Tuning an antibody against a Lachnospiraceae 3D domain protein

The target was a 3D domain-containing protein from Lachnospiraceae, possibly one domain of it: MKKSLTKIFAVTAIISTILSNAVYAAPKRGEKIGTFRVTAYTNYTRSGKYKNIPTAKGMMPKANHTVATNWKEIPAGSKIMIGDSDIVYTVEDTGNFTGLVDIYMGSYGAMQEWGMHRLPVYRVIEE

The starting antibody Fv, numbered sequentially along each chain, was: VH: QVQLVESGGVVVQPGGSLRLSCAASGFTFSNYGMHWVRQAPGKGLEWVSLISYDGDNKHYSDSVKGRFTISRDNSKNSLYLQMNSLRTEDTALYYCAKAAAPYFPEGPFSAWGQGTLVTVSS VL: QSVLTQPPSASGTPGQRVTISCSGSSADTDDGGINWYQHLPGTAPKLLIYSDDRRPSGVPDRFSGSKSGTSASLAISGLQSEDEADYYCAAWEGGYDYVFGGGTKLTVL

Predicted complex (target, then binder):
Amino acid sequence: MKKSLTKIFAVTAIISTILSNAVYAAPKRGEKIGTFRVTAYTNYTRSGKYKNIPTAKGMMPKANHTVATNWKEIPAGSKIMIGDSDIVYTVEDTGNFTGLVDIYMGSYGAMQEWGMHRLPVYRVIEE
Amino acid sequence: QVQLVESGGVVVQPGGSLRLSCAASGFTFSNYGMHWVRQAPGKGLEWVSLISYDGDNKHYSDSVKGRFTISRDNSKNSLYLQMNSLRTEDTALYYCAKAAAPYFPEGPFSAWGQGTLVTVSS
Amino acid sequence: QSVLTQPPSASGTPGQRVTISCSGSSADTDDGGINWYQHLPGTAPKLLIYSDDRRPSGVPDRFSGSKSGTSASLAISGLQSEDEADYYCAAWEGGYDYVFGGGTKLTVL
Repeated sequence: MKKSLTKIFAVTAIISTILSNAVYAAPKRGEKIGTFRVTAYTNYTRSGKYKNIPTAKGMMPKANHTVATNWKEIPAGSKIMIGDSDIVYTVEDTGNFTGLVDIYMGSYGAMQEWGMHRLPVYRVIEE
Repeated sequence: QVQLVESGGVVVQPGGSLRLSCAASGFTFSNYGMHWVRQAPGKGLEWVSLISYDGDNKHYSDSVKGRFTISRDNSKNSLYLQMNSLRTEDTALYYCAKAAAPYFPEGPFSAWGQGTLVTVSS
Repeated sequence: QSVLTQPPSASGTPGQRVTISCSGSSADTDDGGINWYQHLPGTAPKLLIYSDDRRPSGVPDRFSGSKSGTSASLAISGLQSEDEADYYCAAWEGGYDYVFGGGTKLTVL
């Protein structure tokens, strides 16, 4: 009786471990939308003062989350990945530009250090 | 697959010096800011230092400022921490960590190494 | 600098929902919001949540984050024995200073 319970627990543990590893889903780069000029913007001034400017969708922008696009090129609500970055961005803002993706940054220094890069932009698949 | 492998942790005496290394693979190392984070025995995580993707900007926690120097060699995909004037409170497991987004070192740490143990003891 | 306060411990049984709080001035005003890390003993720390509520690649949806004012929470639904770990909230303070909470040891009963 004890040996049977021990075998049951051991099998359960092995199955649980295997299933946990196997069921983890990850956002993946899907279709390449194109190569864009990728720039940055922020609600912080050079002195560090925060300006309360909502996105075009009406929420406050978040670093590592919000991007601005031309919505005719990349629709509002789209989830995208940029280059080999680990961040999944959400299109929550817009501007008067074409061929550009503008990443919200949480500081003036981050915006300046980013500058501009030409990077591939991908739709996110799964989930 | 992103991998970060720390090395160089040993036992040293107070006042001594030690250099840690972190070997990176599976991503374009020269595009990403890098960090050191440590955990003293029985304590939580403590951020130690960052270096920008190109090496031009370096920042330190107050606890190590003036004693530790972060550096990188982008041609070798390697991050370093030079530790001088070591104290017993520097005893910790030292982790190498990668910023999640390129070009700006601030952000969450999307990948971590297993750590290398530094023991500062008389 | 700023302190992020977490309870030192939390517990639950398999299948339950557990929440871990994180509060402090850094939780309210950060660039990049609150990040959460899982640290299983003997392994590398792992990013669970960034920007308050976003899950990175490889994190199951039973982990979720939220923030309201100066308070943030990590929620773990469908609690599993392998979730027994230390959990840290973290945020940027003043641009270049990264701050971790004190950590919460989660025990799965």

All structures were computer models, and the effects on binding were predicted from them rather than measured.

The first mutant was light-chain S51Y. In CDR-L2, Ser51 hydrogen-bonded to the backbone of target Ala63 and lay against Asn64. The predicted effect was strongly negative. No reliable binding pose emerged, perhaps because a bulky ring could not fit so close to the target's backbone.

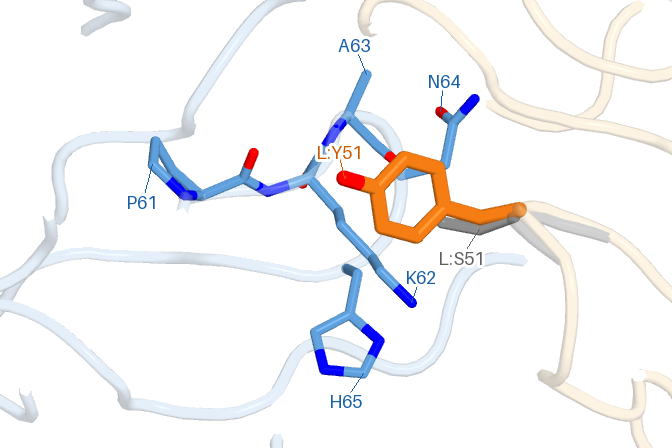
Light-chain S51Y, overlaid on the earlier pose, near target Lys62, Ala63 and Asn64, with the old side chain gray, the new one orange and target residues blue. The close-ups each come from a single predicted structure, whose polar contacts are dashed; a bond that most other predictions lack is treated as absent in the text.

Next came heavy-chain F104Y/light-chain D30G. Phe104 in CDR-H3 rested on the target's helical Ala110 and Glu113, while Asp30 in CDR-L1 had no stable contact. The pair gave a large predicted gain and became the incumbent, the design to beat. In a shifted pose, Tyr104 kept the old contacts, added target Met105 and Trp114, and hydrogen-bonded to Asn64, while Gly30 grazed target Tyr44. Fuller coverage of the helix may have helped, but neither substitution was tested alone.

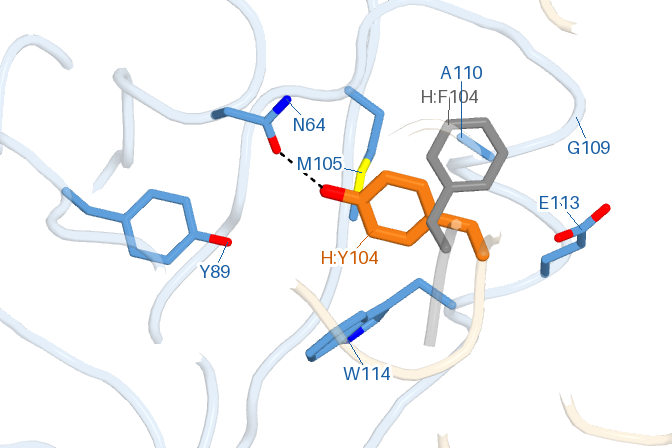
Heavy-chain F104Y among target Asn64, Met105, Ala110, Glu113 and Trp114.

Heavy-chain G107Y/light-chain S51L replaced a CDR-H3 glycine that brushed target Asn64, along with the serine bonded to Ala63. This mutant was predicted to bind much worse. Tyr107 settled against Asn64 and Leu51 against target Lys62, but the pose moved, the Ala63 bond disappeared and light-chain Tyr50 left Asn64. Contacts gained elsewhere did not compensate, and the extra bulk may have crowded this loop.

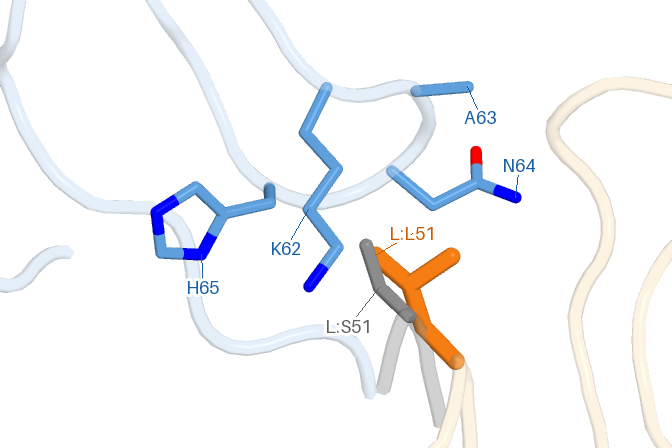
Light-chain S51L beside target Lys62, Ala63, Asn64 and His65.

Heavy-chain E106T altered a CDR-H3 glutamate that only skimmed target Ser107 and Ala110. A large loss was predicted. Thr106 held no lasting contact, and light-chain Ser51 traded its packing on Asn64 for a backbone hydrogen bond to target Lys62. These small changes did not explain the size of the effect.

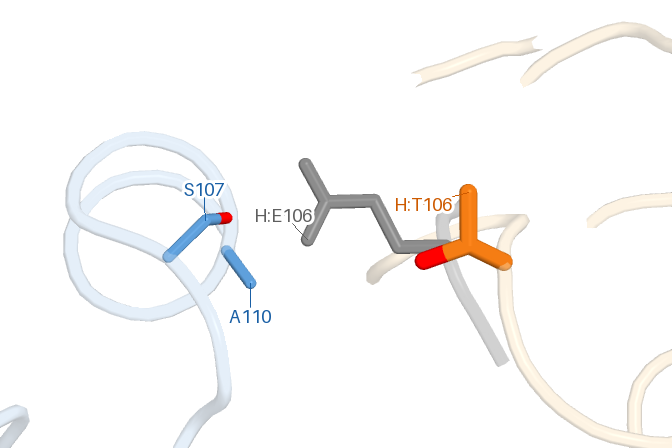
Heavy-chain E106T near target Ser107 and Ala110.

Heavy-chain Y104N/light-chain Y50K exchanged two tyrosines. Tyr104 covered the target helix, while framework Tyr50 packed against target Asn64 and Ile87 and hydrogen-bonded to the Val88 backbone. The combination was predicted to be severely damaging, and the model found no convincing pose. Losing nonpolar packing at either site could have been responsible.

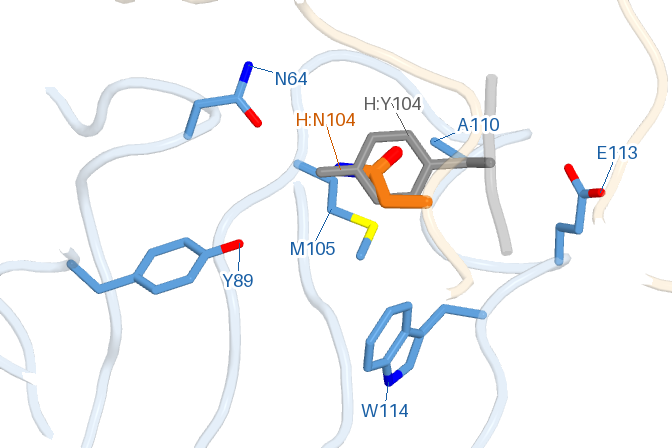
Heavy-chain Y104N near target Asn64, Met105, Ala110, Glu113 and Trp114.

In heavy-chain T28R/light-chain Y50F, a CDR-H1 threonine at the fringe of target Asp84 was replaced, and Tyr50 gave up the hydroxyl that bonded to Val88. The predicted effect was sharply negative. With no dependable pose, the long arginine and the missing hydroxyl both remained suspects.

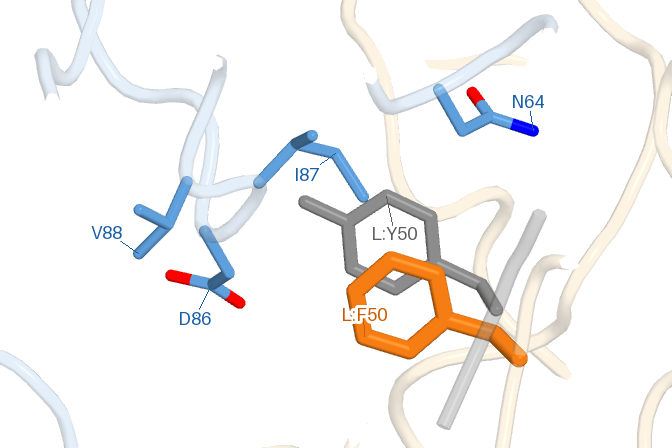
Light-chain Y50F near target Asn64, Asp86, Ile87 and Val88.

Light-chain D53E lengthened a CDR-L2 aspartate that just reached target Lys62 and His65. It was predicted to be tolerated, with no real gain, so the incumbent stayed. Glu53 formed a salt bridge with Lys62, but the pose shifted and light-chain Arg54 stopped packing against His65, which may have cancelled any benefit.

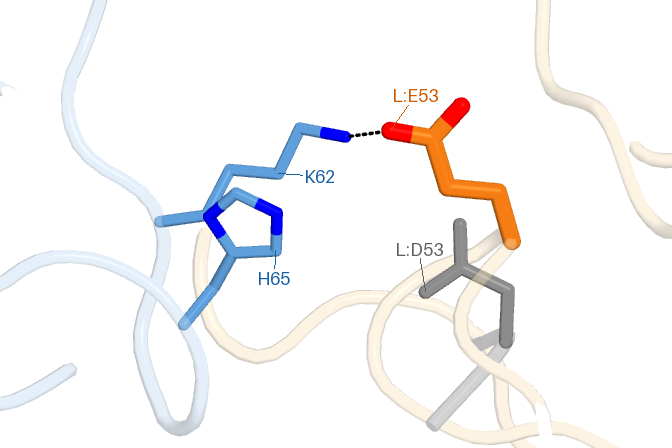
Light-chain D53E beside target Lys62 and His65.

Heavy-chain Y32F removed the hydroxyl from a CDR-H1 tyrosine that lay on target Asp84 and hydrogen-bonded to its side chain and backbone. This was predicted to be advantageous, and the mutant became the incumbent. Phe32 kept the packing, the pose adjusted, and heavy-chain Asn31 took over hydrogen bonding to Asp84. The neighbor may simply have been a better-placed partner for the carboxylate.

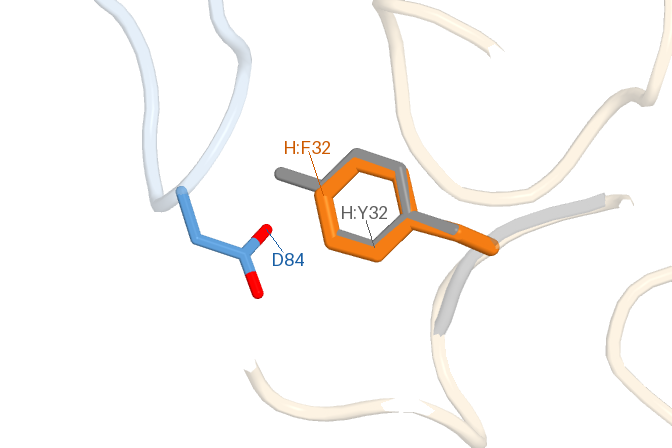
Heavy-chain Y32F at target Asp84, with the old binder overlaid on the new pose.

Light-chain Y50F was then tried alone, on the tyrosine touching target Asn64, Ile87 and Val88. The mutant was predicted to bind far worse. Phe50 retained only Ile87, losing the Val88 hydrogen bond and the Asn64 packing. Unlike the hydroxyl at heavy-chain position 32, this one gained no stand-in, and it probably held the ring in place.

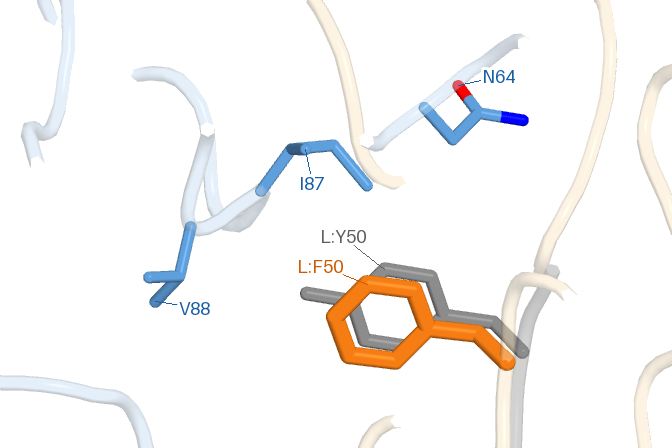
Light-chain Y50F against target Asn64, Ile87 and Val88.

Light-chain S51Y returned on the current incumbent, where the serine still bonded to target Ala63 and touched Asn64. The result was a large predicted loss. Tyr51 leaned on Ala63 without the hydrogen bond, and the backbone of light-chain Pro45 lost a bond to target Tyr24. The site appeared to need a small polar group that could approach the backbone closely.

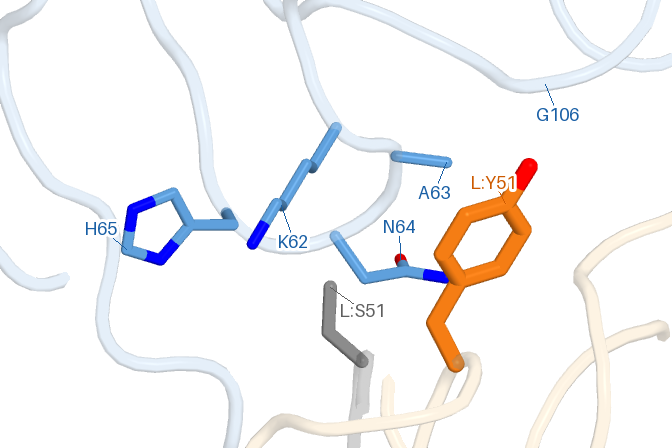
Light-chain S51Y near target Lys62, Ala63, Asn64 and Gly106.

Heavy-chain A100Y/light-chain Y50S changed both residues resting on target Ile87. Ala100, in CDR-H3, also made a backbone-to-backbone hydrogen bond with target Asp86. The pair was predicted to be highly damaging. No trustworthy pose resulted; Tyr100 may have been too large, and Ser50 too short to carry a hydroxyl to Val88.

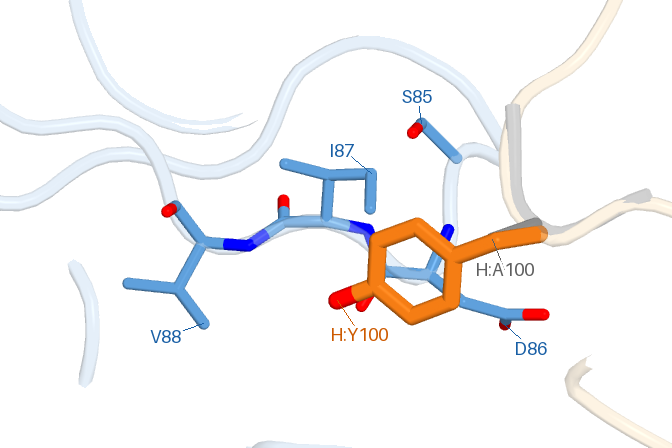
Heavy-chain A100Y, overlaid on the earlier pose, near target Ser85, Asp86, Ile87 and Val88.

Heavy-chain Y104S/light-chain S51K replaced the tyrosine on the target helix and the serine at Ala63. Binding was predicted to be much worse, and the complex could not be modelled with confidence. Serine offered the helix little nonpolar surface, and lysine brought length and positive charge near target Lys62, so either could have been at fault.

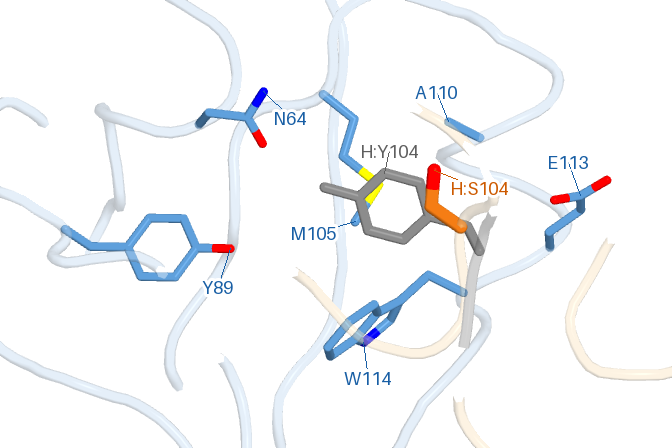
Heavy-chain Y104S near target Met105, Ala110, Glu113 and Trp114.

Both substitutions in D31E/Y50E lay on the light chain. Asp31 in CDR-L1 made a backbone hydrogen bond with target Ala63 and both bonded to and packed against the target's own Tyr104, while Tyr50 still bridged Asn64, Ile87 and Val88. The predicted effect was strongly negative, with no credible pose. Losing Tyr50 may have sufficed, so little could be concluded about Glu31.

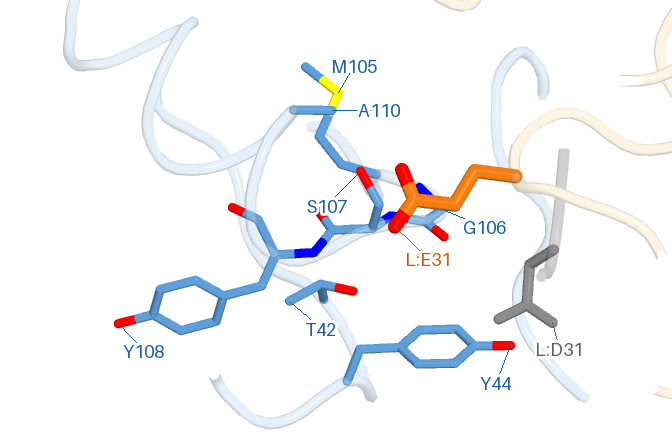
Light-chain D31E, overlaid on the earlier pose, near target Tyr44, Met105, Gly106 and Ser107.

Heavy-chain Y104V/light-chain G30W swapped the tyrosine touching target Asn64, Met105 and the helix, plus a glycine that grazed target Tyr44 and Gly106. A gain was predicted, making this the new incumbent. Val104 kept Ala110, Glu113 and Trp114 but gave up Asn64 and Met105. Trp30 found no consistent contact, and heavy-chain Glu106 lost a hydrogen bond to target Ser107. The contacts did not explain the gain, and neither substitution could claim it alone. Still, position 104 evidently needed neither a ring nor a hydroxyl in this setting.

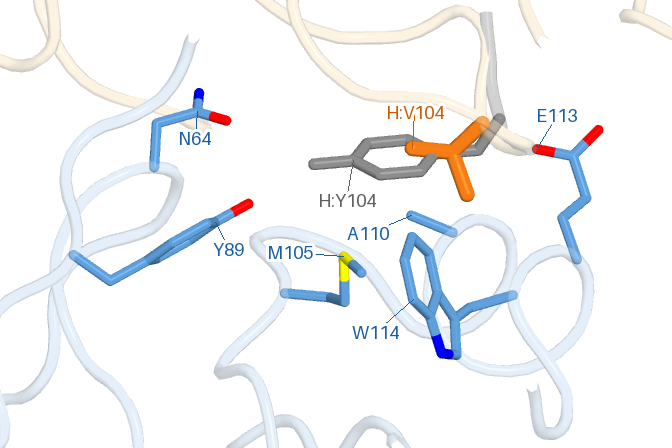
Heavy-chain Y104V among target Asn64, Met105, Ala110, Glu113 and Trp114.

Heavy-chain F32Y/light-chain R54E restored the hydroxyl to the ring on target Asp84 and reversed the charge of a CDR-L2 arginine bonded to target His65, Thr90 and the Val88 backbone. The mutant was predicted to bind worse. Glu54 packed against and bonded to His65 but lost the other two partners. Tyr32 bonded to Asp84 and the Ser85 backbone, while heavy-chain Asn31 let go of Asp84. Either change could have contributed.

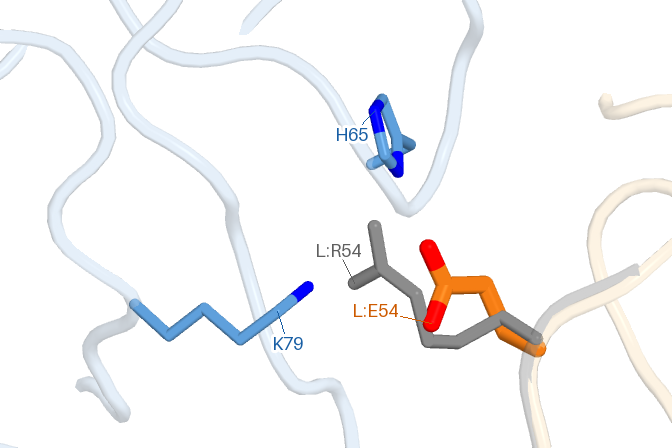
Light-chain R54E near target His65 and Lys79, with the old binder overlaid on the new pose.

Light-chain S57M enlarged a CDR-L2 serine in glancing contact with target Ala26 and Pro27. The predicted effect was neutral, and the incumbent was kept. In a shifted pose, Met57 reached target Lys28, Arg29 and Met81, and light-chain Asp61 met target Ala25. These contacts may have been too peripheral to matter.

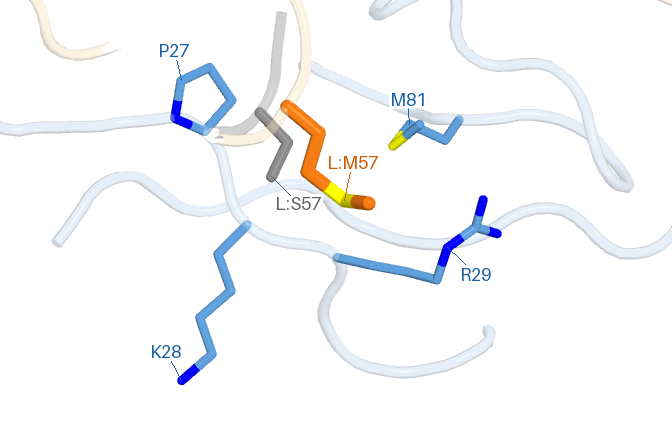
Light-chain S57M near target Pro27, Lys28, Arg29 and Met81, with the old binder overlaid on the new pose.

Heavy-chain F32Y was also tested alone, on the phenylalanine resting against target Asp84. It brought a predicted loss. Tyr32 again bonded to Asp84 and Ser85, and again heavy-chain Asn31 lost its bond. This supported the idea that the asparagine was the better partner, and showed that the earlier paired loss need not have come from R54E.

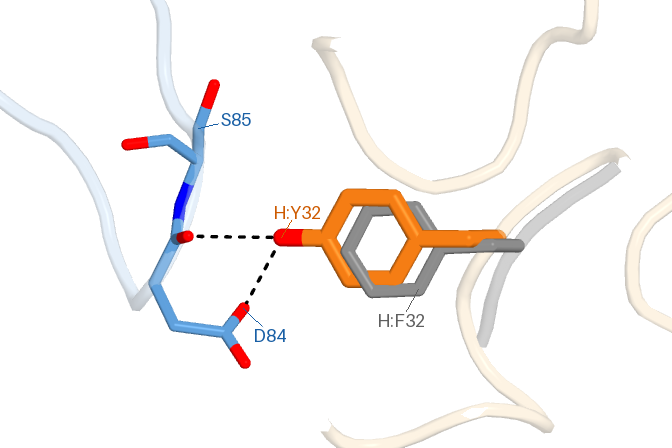
Heavy-chain F32Y beside target Asp84 and Ser85.

The best design overall carried heavy-chain Y32F/F104V and light-chain D30W relative to the start. It was predicted to bind far better than the starting antibody, with a confidently modelled interface.

Its sequence was: VH: QVQLVESGGVVVQPGGSLRLSCAASGFTFSNFGMHWVRQAPGKGLEWVSLISYDGDNKHYSDSVKGRFTISRDNSKNSLYLQMNSLRTEDTALYYCAKAAAPYVPEGPFSAWGQGTLVTVSS VL: QSVLTQPPSASGTPGQRVTISCSGSSADTWDGGINWYQHLPGTAPKLLIYSDDRRPSGVPDRFSGSKSGTSASLAISGLQSEDEADYYCAAWEGGYDYVFGGGTKLTVL

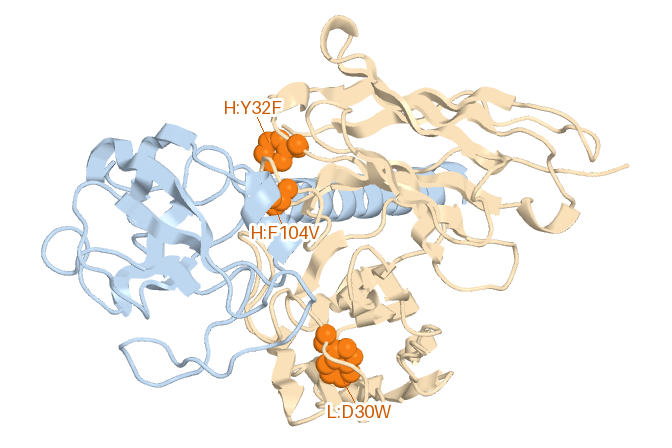
The final complex, with the target pale blue, the binder pale orange and side chains that differ from the start as orange spheres.

For this target, the predictions favored a close fit along the loop from Asp84 to Val88. On the heavy chain, that meant phenylalanine at 32, with Asn31 bonding to target Asp84; Lys98 and Ser110 as charged and polar partners for Asp86; and compact Ala100 and Pro108 against Ile87. The target's helical patch suited nonpolar packing from heavy-chain valine or tyrosine at 104, with Pro102 and Tyr103 on Trp114. Heavy-chain Glu106 was preferred to threonine, despite ending up near the like charge of target Glu113.

On the light chain, the predictions favored Tyr50, with its hydroxyl on the target's Val88 backbone, and small, polar Ser51 at Ala63. The best model also had acidic Asp52 and Asp53 facing target Lys62, and Arg54 bonding to His65, Val88 and Thr90. The changes to avoid were replacing light-chain Tyr50, enlarging light-chain Ser51 and restoring the hydroxyl at heavy-chain 32. Small polar residues at heavy-chain 104 were also suspect, though only tried in pairs, and extra contacts from light-chain 53 and 57 brought no predicted gain.